Interviewer: The starting design is a nanobody against the carrier domain of nonribosomal peptide synthetase 2 from Cochliobolus heterostrophus.

The target sequence is SKTESEVRNILAHISKTPTENISPLTSIYQLGLDSISAVQIASALRSQGYTIKATDVLKHTTCNDLAEHLDQIS

The nanobody starts as QVQLQESGGGTVQPGGSLKLSCSAAPESISGIELMGWFRQAPGQEREFVAGIFTEDGRPYYADSVKGRFTISRDNAMNAVYLQMNSVKAEDTAVYYCAAVRPIPYLGPTDIEIYWGQGTQVTVSS

Here is the predicted structure of the unmutated complex.
């Protein structure tokens, strides 16, 4: 989906991982990301117009799960 | 500019307890989303220990300290505390307080991290 692609691109940027190596089920922890990364992810999503908190990112740690959450709150 | 002041470091025996404190100066700290503790042992990279998100106060811990350390925050103060229980030799490190602020006007993933000066914790018999 569009939302899933946006999430994947943000994860790829922060983790320095090519987008093709990130699946919908890849978790932020499998990418080596942490609580600081959650702040970065939430900030990037807010820059795209979503209303989201870093703690929400930590509750929805895969591309698919986070994208579904973002779609439910939009 | 956020200025962080740490205290509480020292020498403690294995199995003992120690409490670290970190306070922010009463300056503008709007936009801080995470406060917490990192540590660095000699020859090692700085590693996350514990953090608390300012919005909901939810704590997060590294696996190596979970169940032994507790992070808390003073509601009225810009202060965080790290209660260290059941300490081990591997906990010996300089402990740094940190505050994290996103700076989206510089870039969507850009952040600024403010660091304290560090406080030494030594676990020795």
């Amino acid at each position: 989906s569009k939302t899933e692609s946006e999430v994947r691109n943000i994860l790829a940027h922060i983790s320095k991982t090519p987008t093709e190596n990130i699946s919908p089920l890849t978790s932020i922890y499998q990418l080596g990301l942490d609580s600081i990364s959650a702040v970065q992810i939430a900030s990037a999503l807010r820059s795209q117009g979503y209303t989201i908190k870093a703690t929400d990112v930590l509750k929805h740690t895969t591309c698919n799960d986070l994208a579904e959450h973002l779609d439910q709150i939009s | 500019q956020v200025q962080l002041q740490e205290s509480g470091g020292g020498t403690v025996q294995p199995g003992g307890s120690l409490k670290l404190s970190c306070s922010a100066a009463p300056e503008s700290i709007s936009g801080i989303e995470l406060m917490g503790w990192f540590r660095q042992a000699p020859g090692q990279e700085r590693e996350f220990v514990a953090g608390i998100f300012t919005e909901d106060g939810r704590p997060y811990y590294a696996d190596s300290v979970k169940g032994r350390f507790t992070i808390s925050r003073d509601n009225a103060m810009n202060a965080v505390y790290l209660q260290m229980n059941s300490v081990k030799a591997e906990d010996t490190a300089v402990y740094y307080c940190a505050a994290v602020r996103p700076i989206p006007y510089l870039g969507p993933t850009d952040i600024e991290i403010y660091w304290g000066q560090g406080t030494q914790v030594t676990v020795s018999s």

Numbering each chain sequentially, how does it sit?

Designer: Against a mostly helical surface. CDR1 covers target S35, I36, V39 and R46, CDR2 meets the stretch from target K53 to K59, and CDR3 reaches target H13, I14, V39, Q40, S43 and A44. All structures and binding effects here are a model's presumably reasonable guesses, not measurements.

Interviewer: The binder's Y60, in CDR2, rests on target L58. What happens to affinity with Y60R?

Designer: Predicted affinity holds steady, so the start remains the reference. Arginine keeps that contact and hydrogen-bonds to target Y29, apparently an even trade for the ring.

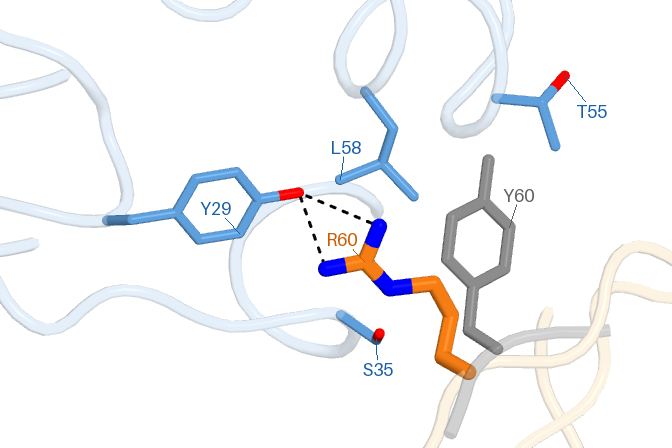
Y60R beside target Y29, S35, T55 and L58, with old side chains gray, new ones orange and target residues blue. Throughout, dashed lines are the polar contacts of just the one model drawn; the description keeps to bonds found in a majority of the models.

Interviewer: The binder's R58, also in CDR2, sits near target K59. How would you characterise R58L?

Designer: Improved binding in the model, making it the reference. Leucine lies against target T55, while binder Y60 shifts from target L58 to D34 and S35. Removing the repulsion between two positive charges probably helps.

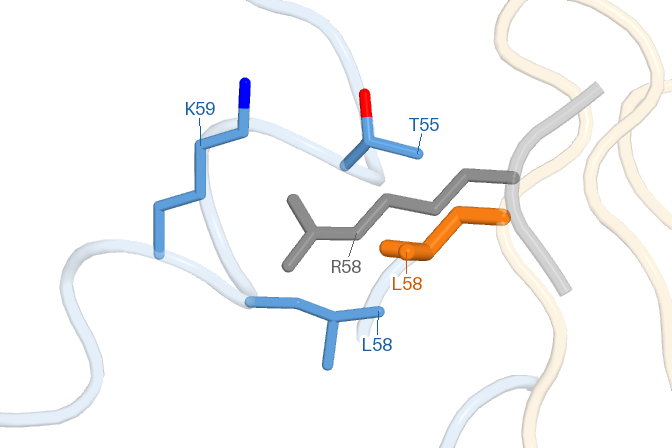
R58L with target T55, L58 and K59.

Interviewer: In CDR3, T109 touches target H13 and I14, and its backbone hydrogen-bonds to Q40. What change is expected from T109S?

Designer: A decrease in predicted affinity, so we keep threonine. Serine retains the I14 and Q40 contacts and hydrogen-bonds to H13, but no longer nestles against it. CDR2 contacts shift too, leaving the cause uncertain.

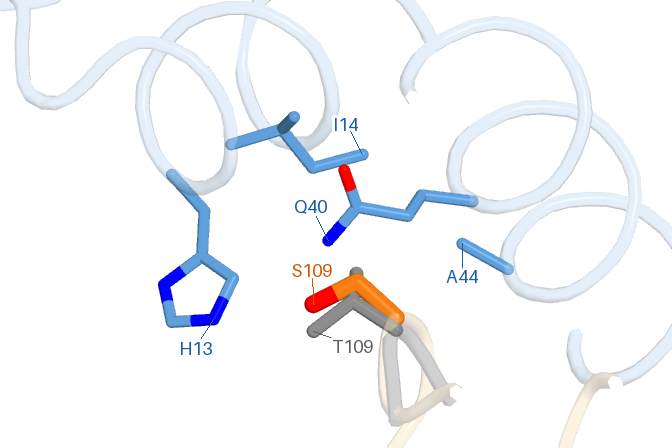
T109S with target H13, I14, Q40 and A44.

Interviewer: L34 in CDR1 touches target S35 and I36, while F53 in CDR2 spans target S35, A54, T55 and L58. Is L34M with F53S stronger or weaker?

Designer: Weaker, by prediction. Methionine trades I36 for V39, and serine only grazes T55. Losing the ring's broad coverage is a plausible cause, though the mutations aren't separated.

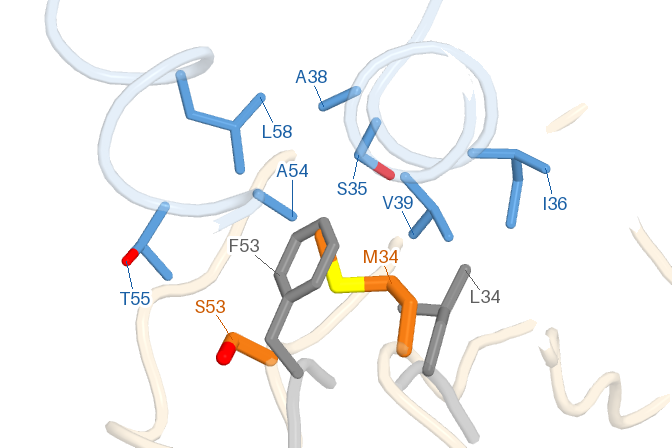
L34M and F53S with target S35, I36, A38, V39, A54, T55 and L58.

Interviewer: P102 in CDR3 leans on target V39. Does P102W make the binder stick better?

Designer: No, predicted binding is far worse. The model cannot place this variant reliably, so contacts offer no explanation. Tryptophan may be too bulky, or the loop may need proline's rigidity.

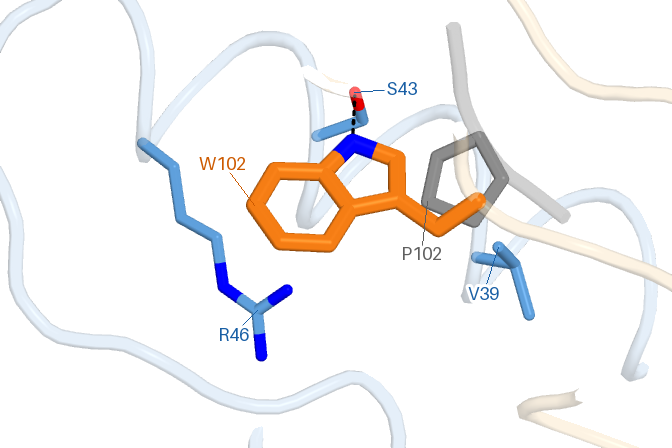
P102W with target V39, S43 and R46.

Interviewer: Binder L34 touches target S35 and I36, and V100 in CDR3 brushes target I36 and V39. Does L34S with V100M enhance affinity over the reference?

Designer: No, predicted affinity is greatly diminished, with no trustworthy arrangement of the complex. Either mutation might disturb the fit around this hydrophobic patch.

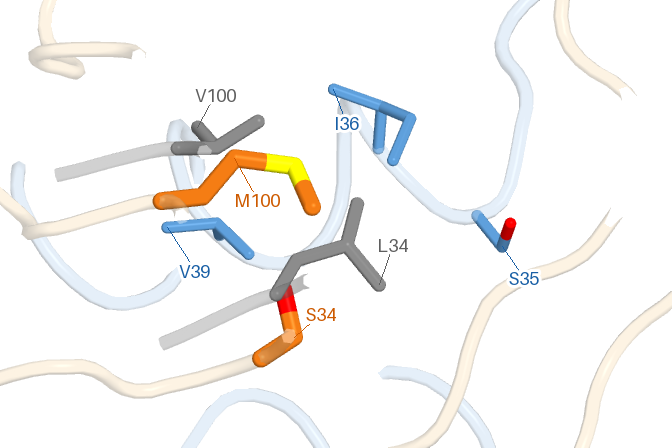
L34S and V100M with target S35, I36 and V39.

Interviewer: In CDR2, P59 has no steady target contact, and Y60 now touches target Y29, D34 and S35. What happens with P59T and Y60R together?

Designer: Predicted affinity rises, and both enter the reference. Threonine makes no lasting contact and arginine only skims target Y29, S35 and L58, so contacts don't explain the gain. Y60R alone was neutral, but that was before R58L, so neither mutation can claim the credit.

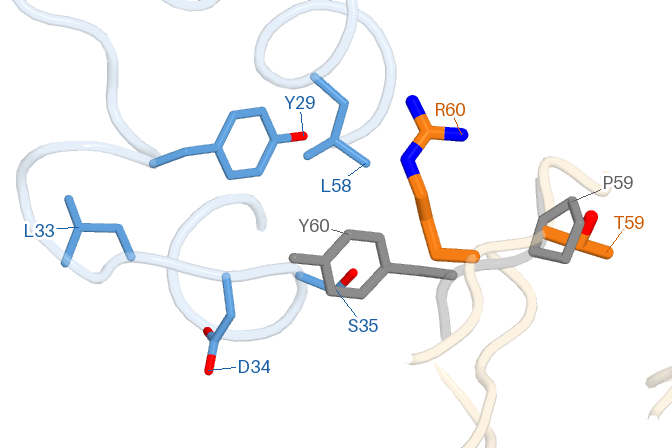
P59T and Y60R with target Y29, L33, D34, S35 and L58.

Interviewer: E33 in CDR1 touches target V39 and forms a salt bridge with R46. P104 in CDR3 grazes target S43 and S47. What is the outcome of E33Q with P104S?

Designer: Severely impaired binding, the model says. Glutamine keeps V39 and hydrogen-bonds to R46, but lacks the charge for a salt bridge. Serine makes no steady contact. The lost charge or a looser loop could be responsible.

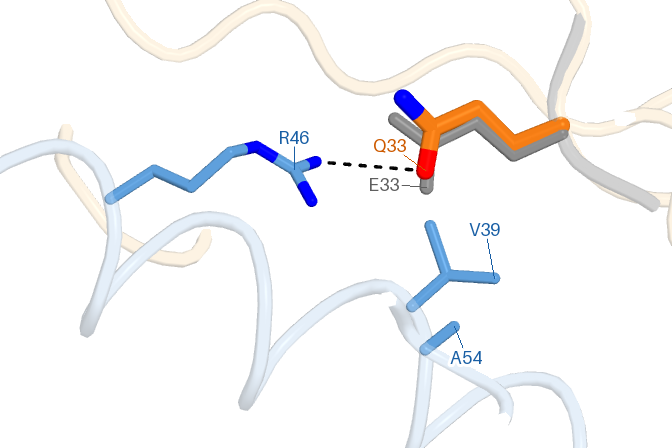
E33Q with target V39, R46 and A54.

Interviewer: In this reference, binder T109 hydrogen-bonds to target H13 as well as touching H13, I14 and Q40. What change is expected from T109S here?

Designer: None to speak of in predicted affinity, and threonine stays. Serine loses H13 but keeps I14 and the backbone bond to Q40. The value of threonine's extra methyl group seems to depend on the rest of the design.

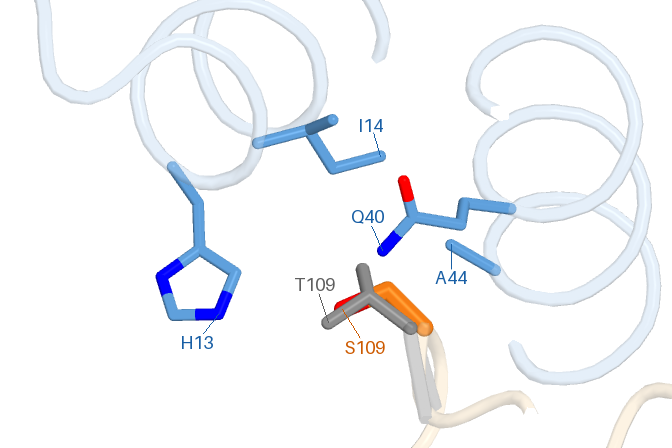
T109S with target H13, I14, Q40 and A44.

Interviewer: The binder's L58 touches target T55 and the target's own L58, while binder P102 meets target V39. Is L58I with P102E stronger or weaker?

Designer: Far weaker in the prediction, with no dependable binding arrangement. Replacing P102 is again a suspect, here putting a charge beside a valine, but isoleucine could contribute.

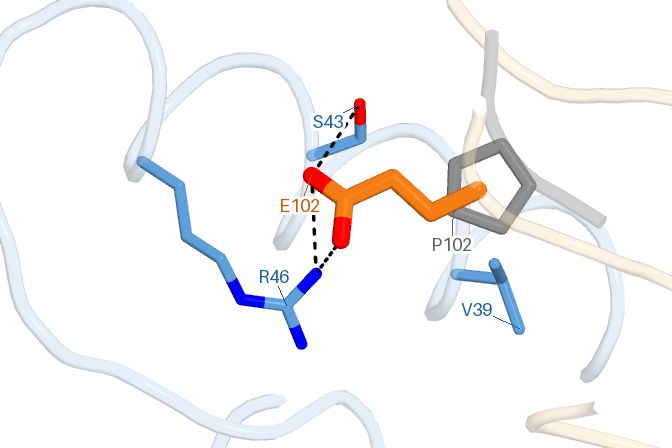
P102E with target V39, S43 and R46.

Interviewer: D56 in CDR2 forms a salt bridge with target K53, and touches and hydrogen-bonds to T55. Does D56L improve binding?

Designer: No, it makes predicted binding worse. Leucine merely brushes target T55 and K59. It can make neither polar bond, which likely explains the loss.

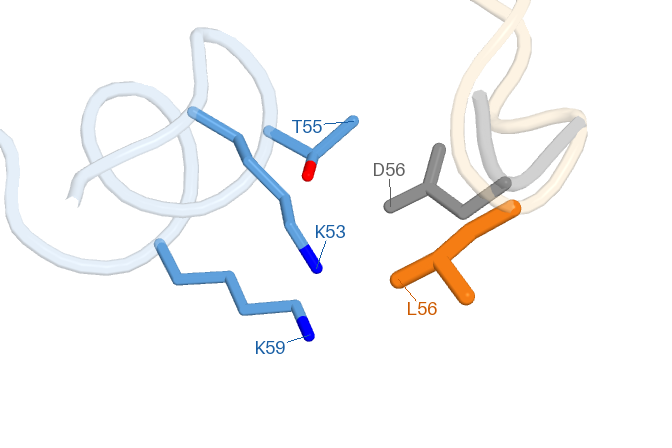
D56L with target K53, T55 and K59.

Interviewer: Binder L58 lies against target T55 and L58, and I103 in CDR3 has no steady contact. Does L58M with I103V enhance affinity?

Designer: Yes, predicted affinity is enhanced, and this becomes the reference. Methionine keeps both contacts and adds target K59, while valine stays off the target. The longer, flexible side chain may fit better, though an indirect effect of I103V is possible.

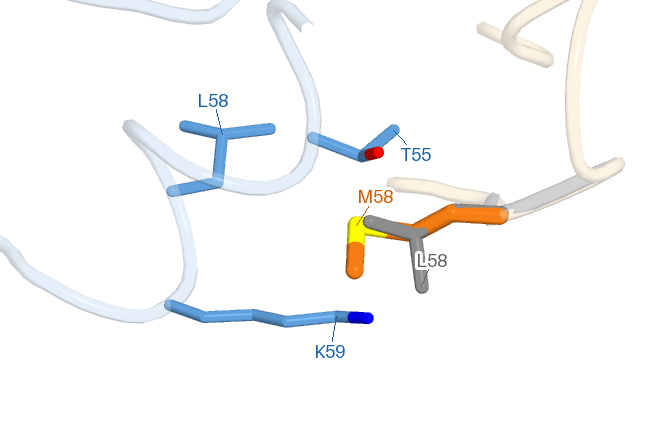
L58M with target T55, L58 and K59.

Interviewer: Binder D56 holds target K53 and T55. P108 in CDR3 rests on target A44, and its backbone hydrogen-bonds to S43 and A44. What happens with D56Y and P108G?

Designer: Predicted affinity falls sharply. Tyrosine only grazes K53, which forms a salt bridge with binder E55 instead. Glycine keeps both backbone bonds but loses the snug fit against A44. Both mutations may cost something.

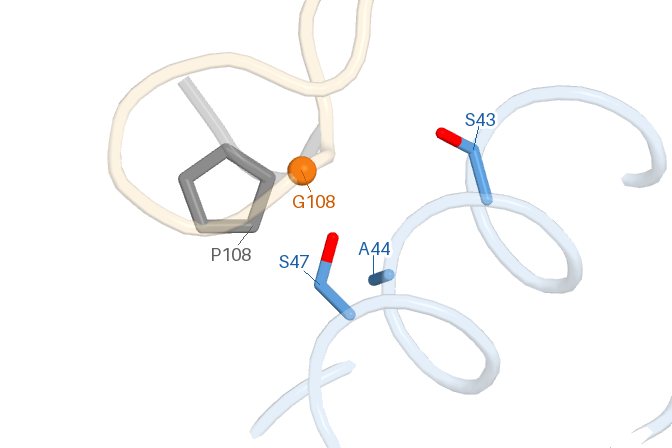
P108G with target S43, A44 and S47.

Interviewer: With binder D56 still bonded to target K53 and T55, and P104 skimming target S43 and S47, how would you characterise D56T with P104E?

Designer: Impaired binding, as modelled. Threonine touches T55 without either of aspartate's bonds. Glutamate gains a hydrogen bond to S43, which apparently doesn't compensate.

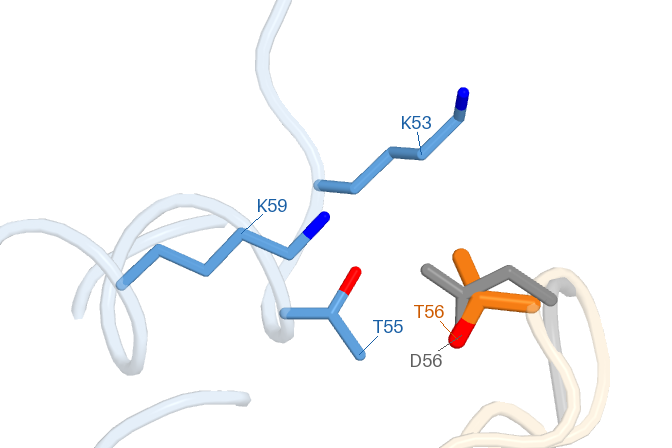
D56T with target K53, T55 and K59.

Interviewer: Binder F53 covers target S35, A54, T55 and L58. What change is expected from F53Q?

Designer: A large decrease in predicted affinity. Glutamine keeps only T55 and L58, although binder R60 gains a hydrogen bond to target Y29. This lone mutation suggests that the flat, nonpolar ring matters.

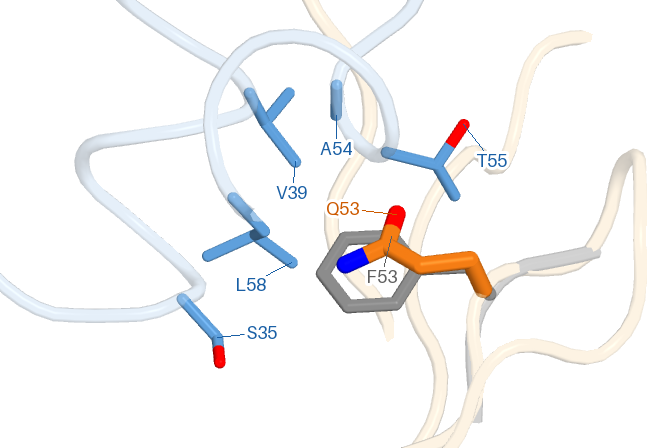
F53Q with target S35, V39, A54, T55 and L58.

Interviewer: Take binder F53 in that same patch, and P102 on target V39. Is F53W with P102A stronger or weaker?

Designer: Much weaker, by prediction. Tryptophan loses target A54, and alanine makes only glancing contact with target V39, S43 and R46. A larger ring may fit poorly, but the lost proline confounds that reading.

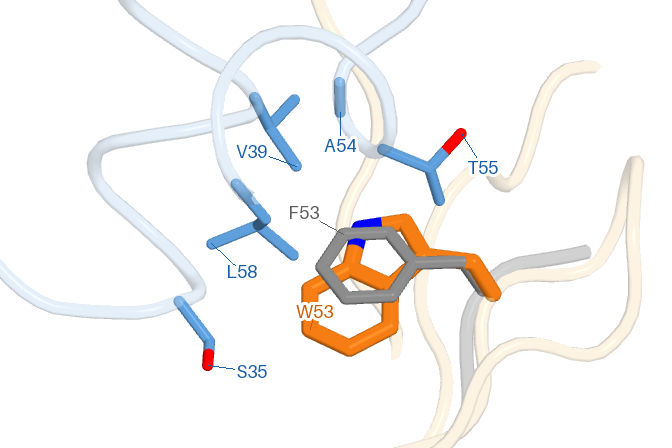
F53W with target S35, V39, A54, T55 and L58.

Interviewer: Binder E33 touches target V39 and pairs with R46, and F53 fills its usual patch. Does E33Y with F53Y improve binding?

Designer: No, predicted binding is far worse. Y33 touches V39 and hydrogen-bonds to R46, while Y53 keeps phenylalanine's contacts, adds target V39 and bonds to the backbone of target S35. But the salt bridges to target R46 and K53 disappear, as does binder P108's bond to target S43. The new contacts probably cannot replace them.

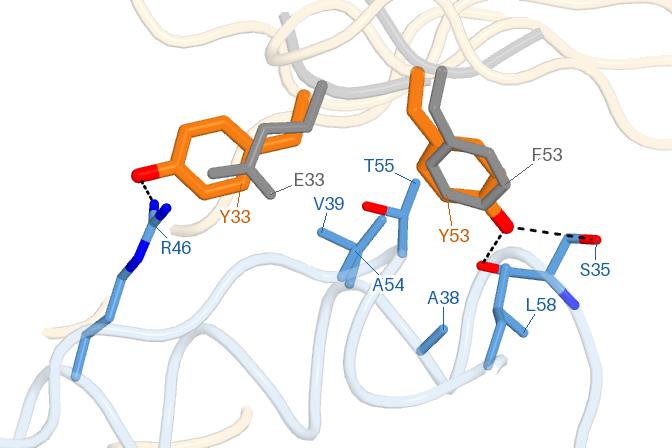
E33Y and F53Y with target S35, A38, V39, R46, A54, T55 and L58.

Interviewer: Binder L34 now touches target S35, I36 and V39, and F53 shares S35. Does L34Q with F53L enhance affinity?

Designer: No, computed affinity is greatly diminished. Glutamine hydrogen-bonds to S35 but abandons I36 and V39, leucine loses S35, and binder D56 loses its salt bridge. Thinner hydrophobic coverage is a likely cause.

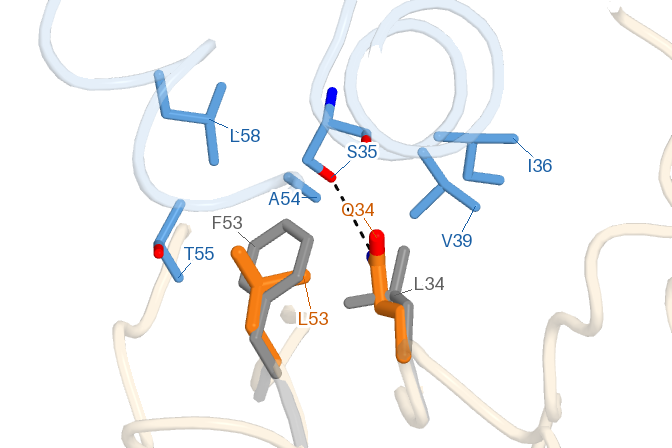
L34Q and F53L with target S35, I36, V39, A54, T55 and L58.

Interviewer: Which design comes out best overall?

Designer: The one carrying R58M, P59T, Y60R and I103V. It is predicted to bind far better than the start, with a confidently modelled interface.

Its sequence is QVQLQESGGGTVQPGGSLKLSCSAAPESISGIELMGWFRQAPGQEREFVAGIFTEDGMTRYADSVKGRFTISRDNAMNAVYLQMNSVKAEDTAVYYCAAVRPVPYLGPTDIEIYWGQGTQVTVSS

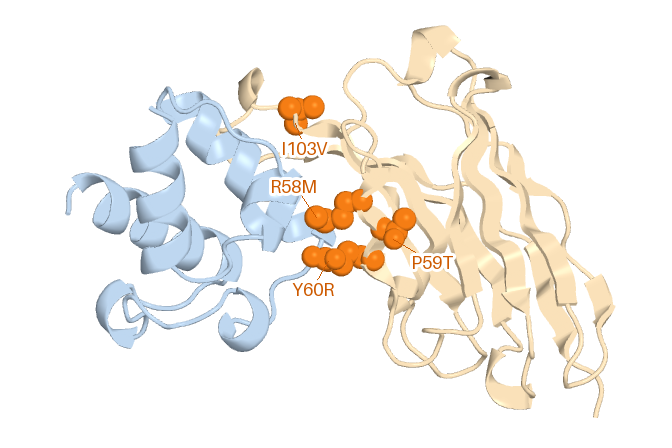
The final complex, with the target pale blue, the binder pale orange and side chains that differ from the start as orange spheres.

Interviewer: What does this target want from a binder?

Designer: The predictions favor nonpolar cover for target I36 and V39, from binder L34, V100 and P102, and phenylalanine at binder position 53 across target S35, A54, T55 and L58. They favor acids facing the target's positive charges, with D56 at K53 and, less firmly established, E33 at R46. Binder position 58 does better uncharged and hydrophobic beside target T55 and K59. In CDR3, P108 and T109 supply backbone bonds to target S43, A44 and Q40.

They argue against a positive charge beside target K59, against giving up either salt bridge, and against replacing binder F53 or P102, although much of that evidence comes from paired mutations.